The target was a SnoaL-like protein from Actinomycetota.

Target sequence: MGDGNVGQEFLATQVQLLEAGDTAGLSQRYAEDAEFVRLDKVVRGRTGIKELFDAYLEQKPNIEQVEAVQITDDTVLYQAREQLDGREVWAVGTLVFVDGQVWRQSVAFIDR

Starting nanobody, numbered sequentially along the chain: EVQLVESGGGLVQAGGSLRLSCVASGITISDHFLAWYRQPPGNERDWVATIYKDDTNYADSVKGRFTVSRDNAKNTLYLQMNSLEPEDTATYYCWDLQTKIWGQGTLVTVSS

Predicted complex (target, then binder):
């Protein structure tokens, strides 16, 4: 009977937006002051995050399986097996939500 | 092979109720993130509800009328739909995040 779980809603809709290539829609799920943290860079704000997703999609990602997910009231942790530019990787990431939007996200791509 | 098979759709008058079932094979649903979506005729597929462990979440348009649940012993996901409206007319799909597998869909038609 709670008001719902923002992480659940995000996961259900983000995968569909990603598969549709709707990076504008994806970026709107982020707070205006969101930071997306990768091992190689930090991207701030919705415009930069949209560009990050555009670049990600150019690598022709193939998400083979989401091996694990953990969801709390304001946090999502995931581990997925992916192919990026023909390389096999694990994508391990965490999202933190504030006021219904992603405020912070980190992702590590680890060679398999 | 992972399969999700929906059933329980049909024709119902406005104000009525239906319960949809989604029987899973090849996975154990108790540890999976599962969702219901629907595709109204001539429209895009919309998110309806999610369930992860004991937590559920619903689209605003169905809150208070629809209830998602599962029976782990039967490896089955359910969607109880009450107070149906013509706008609920759609093909309903279940979806598993971890495998990215969709069911075949079951048609629900709500007559005015």
């Amino acid at each position: 009977m709670g008001d719902g779980n923002v992480g659940q809603e995000f996961l259900a809709t983000q995968v569909q937006l990603l598969e549709a290539g709707d990076t504008a829609g994806l970026s709107q799920r982020y707070a205006e002051d969101a930071e997306f943290v990768r091992l190689d860079k930090v991207v701030r704000g919705r415009t930069g995050i949209k560009e990050l997703f555009d670049a990600y999609l150019e690598q022709k990602p193939n998400i083979e399986q989401v091996e694990a997910v953990q969801i709390t009231d304001d946090t999502v942790l995931y581990q997925a097996r992916e192919q990026l530019d023909g390389r096999e990787v694990w994508a391990v990431g965490t999202l933190v939500f504030v006021d219904g939007q992603v405020w912070r996200q980190s992702v590590a791509f680890i060679d398999r | 092979e992972v399969q999700l098979v929906e059933s329980g759709g049909g024709l119902v008058q406005a104000g009525g109720s239906l319960r949809l079932s989604c029987v899973a094979s090849g996975i154990t649903i108790s540890d999976h993130f599962l969702a219901w979506y629907r595709q109204p005729p001539g429209n895009e597929r919309d998110w309806v509800a999610t369930i992860y462990k004991d937590d559920t979440n619903y689209a605003d348009s169905v809150k208070g009328r629809f209830t998602v649940s599962r029976d782990n012993a039967k490896n089955t996901l359910y969607l109880q739909m009450n107070s149906l409206e013509p706008e609920d007319t759609a093909t309903y799909y279940c979806w598993d995040l971890q495998t990215k597998i969709w069911g075949q869909g079951t048609l629900v038609t709500v007559s005015s």

All structures and binding effects described here were predicted by computation, not measured.

## Candidate 1: N57T

The binder's Asn57, in CDR2, lay against target Gly4 and Gln8 and hydrogen-bonded to the Asn5 backbone. The predicted consequence of N57T for complex formation was a gain, making this the template for further substitutions. Threonine kept those contacts and added a hydrogen bond to Gln8, the likely source of the benefit.

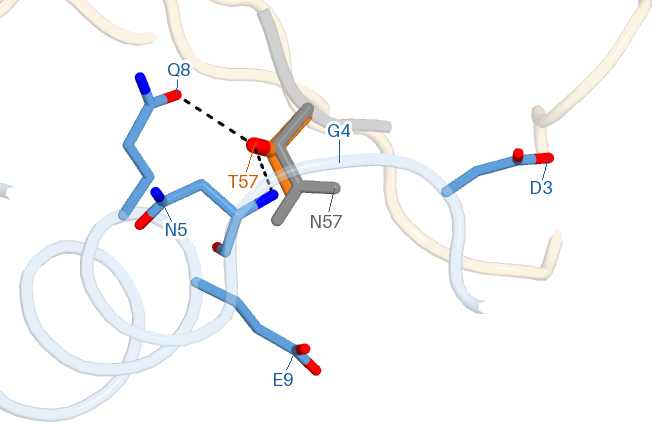
N57T near target Gly4, Asn5 and Gln8, with the old side chain gray, the new one orange and target residues blue. These views use one predicted model apiece and draw its polar contacts as dashes; only those that persist from model to model count as bonds in the text.

## Candidate 2: Q98K

In CDR3, Gln98 touched target Val66, and their backbones shared a hydrogen bond. Q98K rendered the binder far less potent in the prediction. No reliable binding pose emerged, so the cause could not be traced to particular contacts.

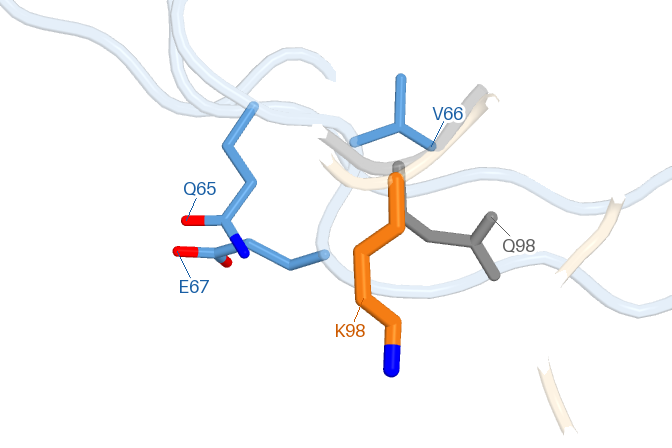
Q98K laid onto the template's pose, beside target Gln65, Val66 and Glu67.

## Candidate 3: Y52S

Tyr52, in CDR2, covered target Val69 and Ile71 and hydrogen-bonded to the Val69 backbone. The Y52S variant was predicted to bind far less strongly than the template. Serine touched only Gln8, against which the binder's Thr57 no longer packed. Removing the ring probably left the two hydrophobic target residues poorly covered.

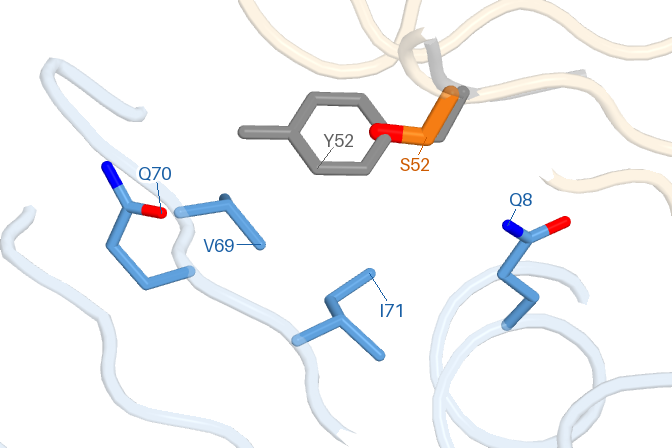
Y52S with target Gln8, Val69 and Ile71.

## Candidate 4: T57I

Thr57 contacted target Gly4 and Gln8, with hydrogen bonds to Gln8 and the Asn5 backbone. Following T57I, the modelled complex was less stable. Isoleucine reached Gly4, Asn5, Gln8 and Glu9 but made neither bond, suggesting that extra nonpolar contact could not replace a hydroxyl in this polar spot.

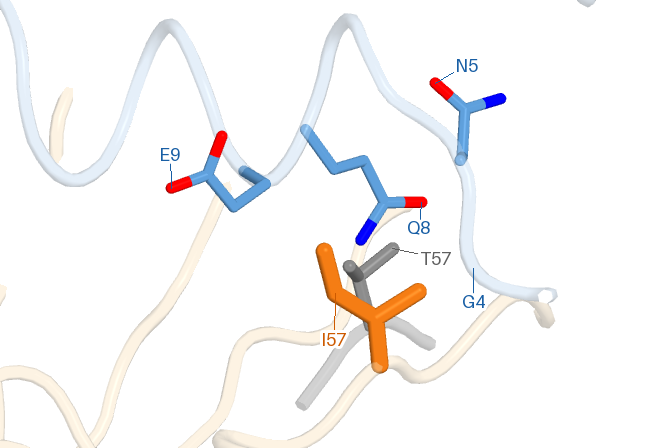
T57I with target Gly4, Asn5, Gln8 and Glu9.

## Candidate 5: Y52Q

Glutamine replaced Tyr52, whose ring rested on target Val69 and Ile71. The computed effect on complex formation was a loss. Gln52 preserved the hydrogen bond to the Val69 backbone and the Ile71 contact, but stopped packing against Val69. Hydrophobic coverage therefore seemed to matter more than that bond.

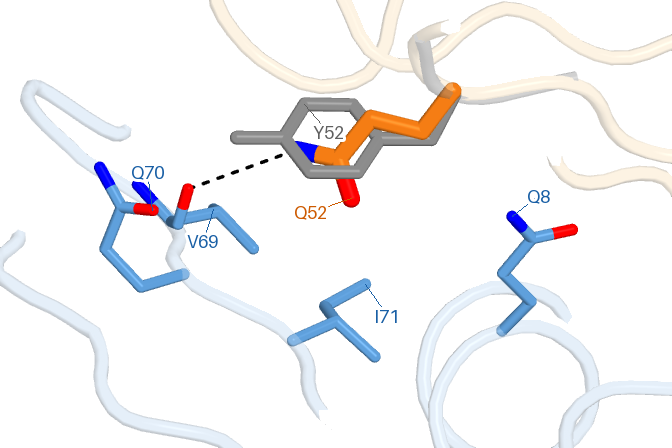
Y52Q with target Val69, Gln70 and Ile71.

## Candidate 6: T57S

This substitution removed the methyl group from Thr57, the binder residue hydrogen-bonded to target Asn5 and Gln8. T57S lowered the predicted binding potency. Serine only grazed the target's N-terminal stretch, and the binder also lost Thr50's packing against Gln8 and Lys53's hydrogen bond to Gln70. Threonine's branch probably helped hold the hydroxyl in position.

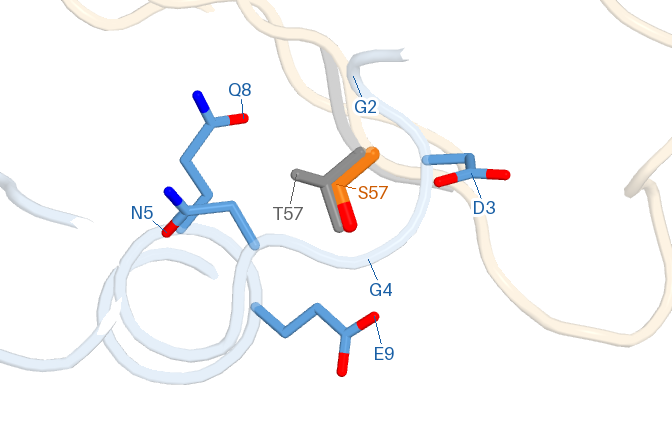
T57S with target Gly4, Asn5, Gln8 and Glu9.

## Candidate 7: Y52F

Y52F took the hydroxyl off Tyr52, which had both packed against target Val69 and Ile71 and bonded to the Val69 backbone. The variant was predicted to bind more strongly and became the template. Phenylalanine kept both packing contacts without the hydrogen bond. Burying a hydroxyl means stripping away its water, a cost that the bond may not have repaid.

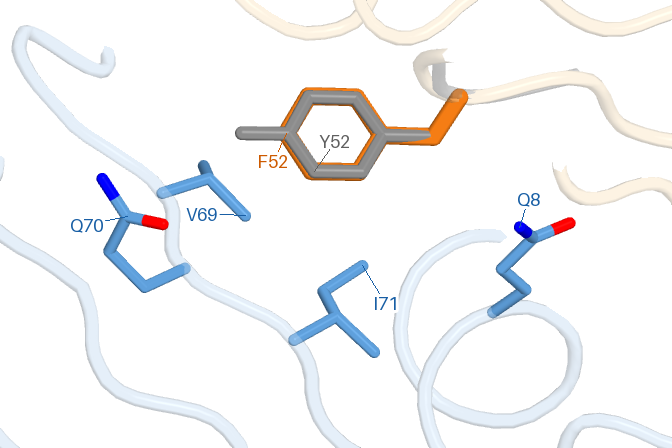
Y52F with target Val69, Gln70 and Ile71.

## Candidate 8: F52W

Phe52, lying over target Val69 and Ile71, was enlarged to tryptophan. Following F52W, the computed complex was about equally stable, so phenylalanine stayed. Trp52 held both contacts and also reached Gln8, while the binder's Lys53 lost its bond to Gln70. A larger aromatic apparently fitted but brought no net benefit.

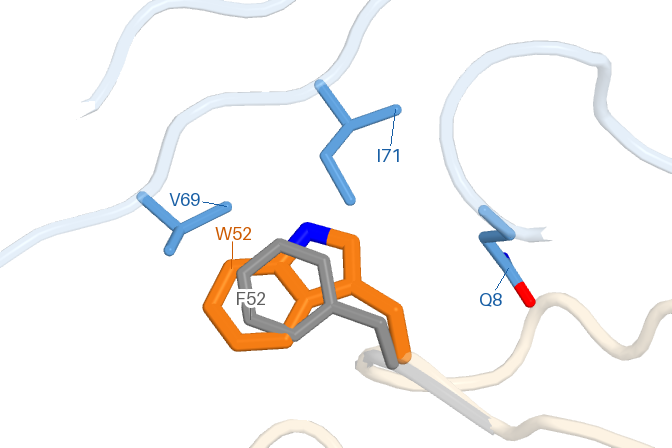
F52W with target Gln8, Val69 and Ile71.

## Candidate 9: Q98K

Q98K was tried on the Phe52 template, where Gln98 made a backbone-to-backbone hydrogen bond with target Val66. The predicted result for complex formation was a large loss, again without a dependable pose. Lysine has the same backbone groups, so that bond alone did not explain the sensitivity.

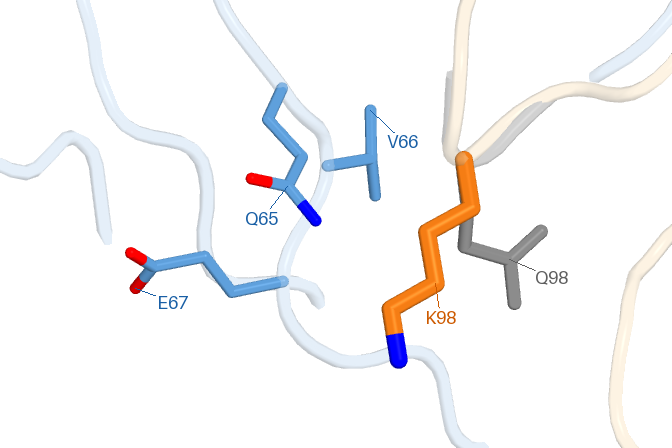
Q98K overlaid on the template's pose, near target Gln65, Val66 and Glu67.

## Candidate 10: T50V

Thr50, in CDR2, both touched and hydrogen-bonded to target Gln8. T50V made the binder more potent in the prediction and was carried forward. Valine, nearly the same shape, kept the packing without the bond, although the binder's Trp47 lost contact with Thr13. The site probably favored a nonpolar group, with Gln8 still bonded by the binder's Asp55 and Thr57.

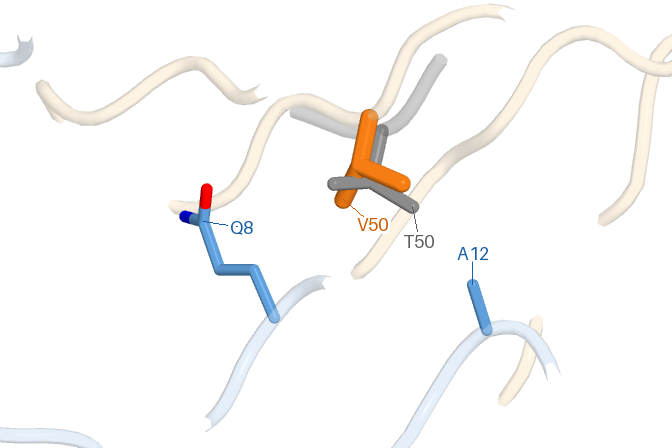
T50V with target Gln8 and Ala12.

## Candidate 11: W95F

Trp95, at the base of CDR3, only brushed target Leu11, Ala12 and Gln16 in this template. The W95F variant was computed to bind more strongly and became the new template. Phe95 settled against Val15, and the binder's framework Tyr37 gained packing with Ala12 and Val15. The salt bridge to target Glu19 passed from binder Lys100 to Arg45. The smaller ring may have let the target helix sit more snugly against the framework.

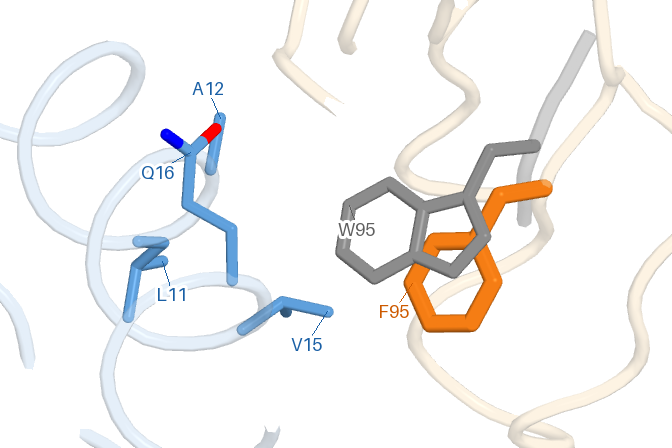
W95F with target Leu11, Ala12, Val15 and Gln16.

## Candidate 12: T57Y

Thr57 now contacted target Gly4, Gln8 and Glu9, bonding to the Asn5 backbone and, through both its side chain and backbone, to Gln8. Following T57Y, the predicted complex was far less stable. Tyrosine touched only Gly4 and Glu9 and made none of those bonds. Its hydroxyl probably sat too far from the main chain to do threonine's job.

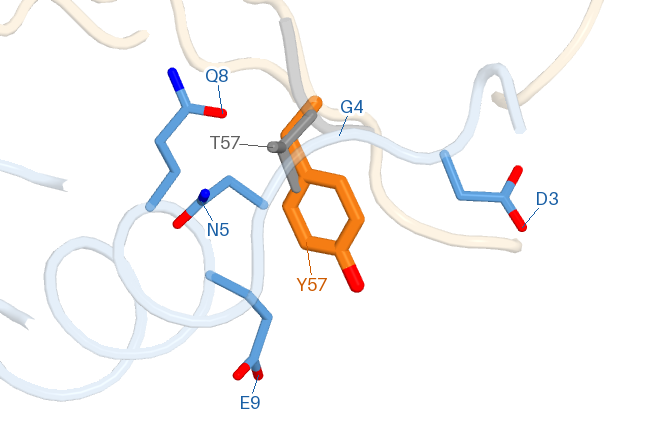
T57Y with target Gly4, Asn5, Gln8 and Glu9.

## Candidate 13: T56I

Thr56, in CDR2, had only glancing contact with target Gly2, Gly4, Asn5 and Gln8. The modelled consequence of T56I for complex formation was essentially nil, and the template stood. Isoleucine likewise just skimmed Gly4 and Gln8, so the position seemed too peripheral to matter much.

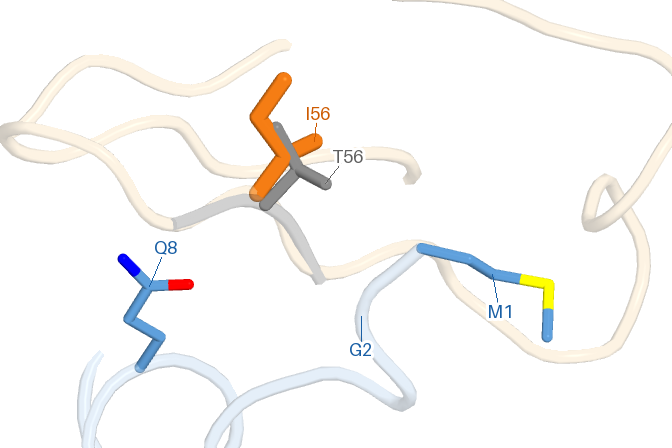
T56I with target Met1, Gly2 and Gln8.

## Candidate 14: F52L

Leucine replaced the Phe52 ring that spanned target Val69 and Ile71. F52L left the binder less potent by prediction. Leu52 held only Ile71, Lys53 of the binder lost its bond to Gln70, and CDR3 contacts shifted around target Val66. Hydrophobicity alone appeared insufficient without the breadth of an aromatic ring.

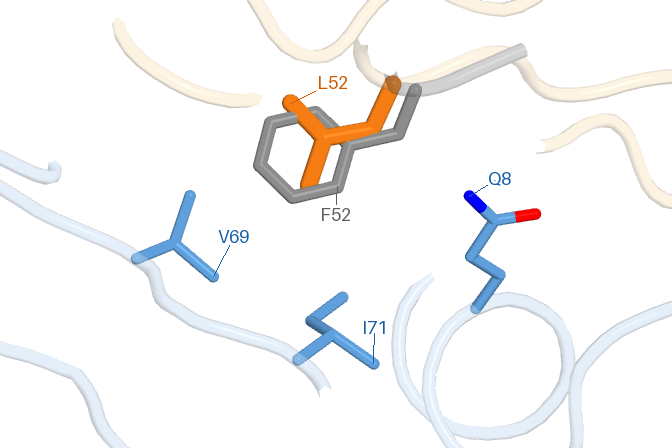
F52L with target Gln8, Val69 and Ile71.

## Candidate 15: Y58F

Tyr58, in CDR2, had no persistent contact with the target. The Y58F variant was expected to bind about as strongly as the template and was not kept. Phenylalanine made no lasting contact either, so the hydroxyl presumably had little role at the interface.

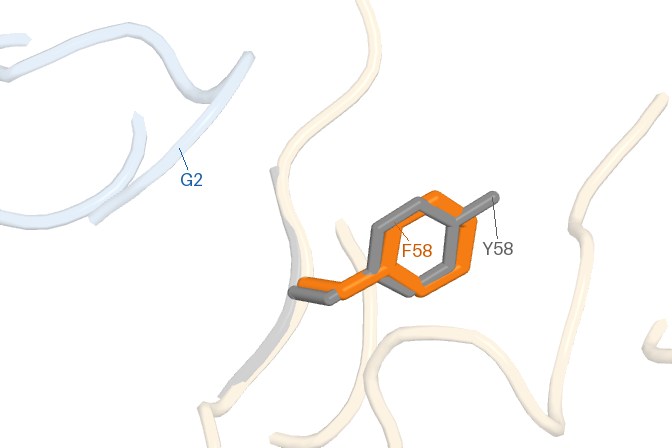
Y58F with target Gly2.

## Candidate 16: L97I

Leu97, in CDR3, rested against target Val66. Following L97I, the computed complex was less stable. Isoleucine made only faint contact with Ala12, Val15 and Val66, and new packing by the binder's Gln98 against Val66 and Val69 did not make up for it. Branching closer to the backbone probably spoiled the fit.

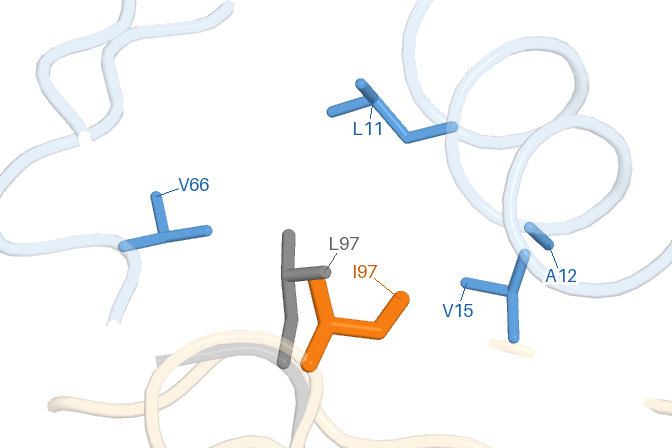
L97I with target Leu11, Ala12, Val15 and Val66.

## Candidate 17: D55S

Asp55, in CDR2, hydrogen-bonded through its backbone to target Gln8. D55S made no real difference to predicted complex formation, so aspartate remained. Serine kept that bond and added one from its side chain, but the binder's Thr57 lost its backbone bond to Gln8. One bond seems to have been traded for another.

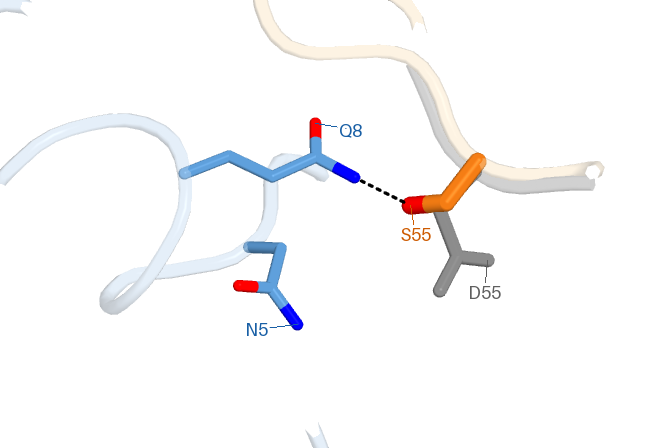
D55S with target Asn5 and Gln8.

## Candidate 18: F52G

F52G removed the whole side chain covering target Val69 and Ile71, and rendered the binder less potent in the model. Gly52 merely grazed Gln8. The binder's Phe33 shifted its contact from Leu11 to Val69, perhaps partly filling the gap, while Lys53 lost Gln70 and Leu97 lost Val66. The result again pointed to a need for the ring.

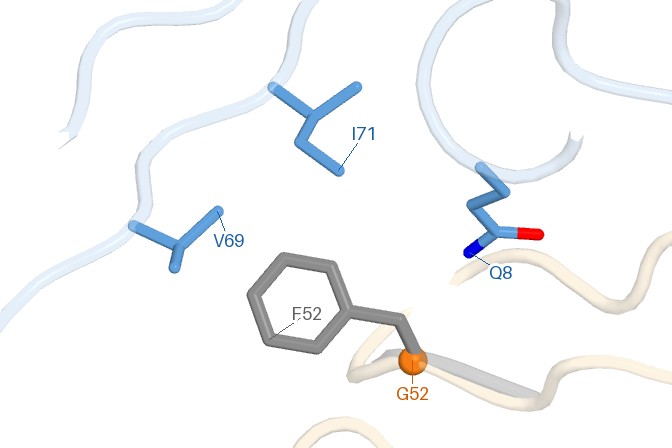
F52G with target Gln8, Val69 and Ile71.

## The final design and what the target wants

The best design was candidate 11, combining N57T, Y52F, T50V and W95F. It was predicted to bind far better than the starting nanobody, with a confidently modelled interface.

Final sequence: EVQLVESGGGLVQAGGSLRLSCVASGITISDHFLAWYRQPPGNERDWVAVIFKDDTTYADSVKGRFTVSRDNAKNTLYLQMNSLEPEDTATYYCFDLQTKIWGQGTLVTVSS

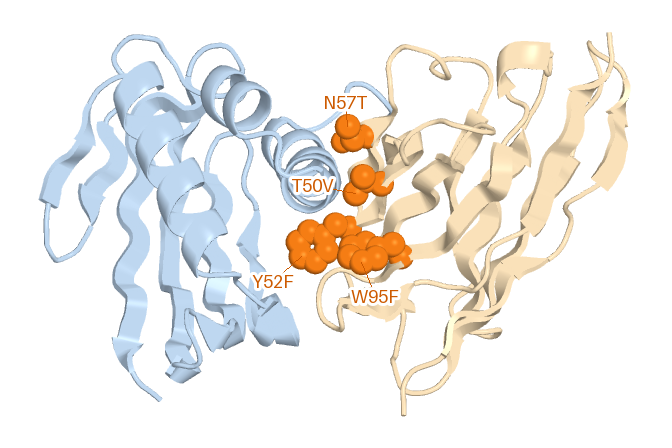
The final complex, with the target pale blue, the binder pale orange and the side chains that differ from the start as orange spheres.

The predictions favored an aromatic ring at binder position 52 over target Val69 and Ile71, with phenylalanine or tryptophan ahead of tyrosine. Around target Gln8, they favored threonine at 57 for its compact shape and hydrogen bonding, and nonpolar valine at 50. Phenylalanine at 95 suited target Val15, while Leu97 and Gln98 held Val66. The binder's Phe33, Tyr37, Arg45, Asp46, Trp47 and Trp102 also engaged the target helix from Gln8 to Glu19, though none was varied.

Positions 55, 56 and 58 tolerated the substitutions tried. The predictions argued against nonaromatic residues at 52, serine, isoleucine or especially tyrosine at 57, isoleucine at 97 and lysine at 98.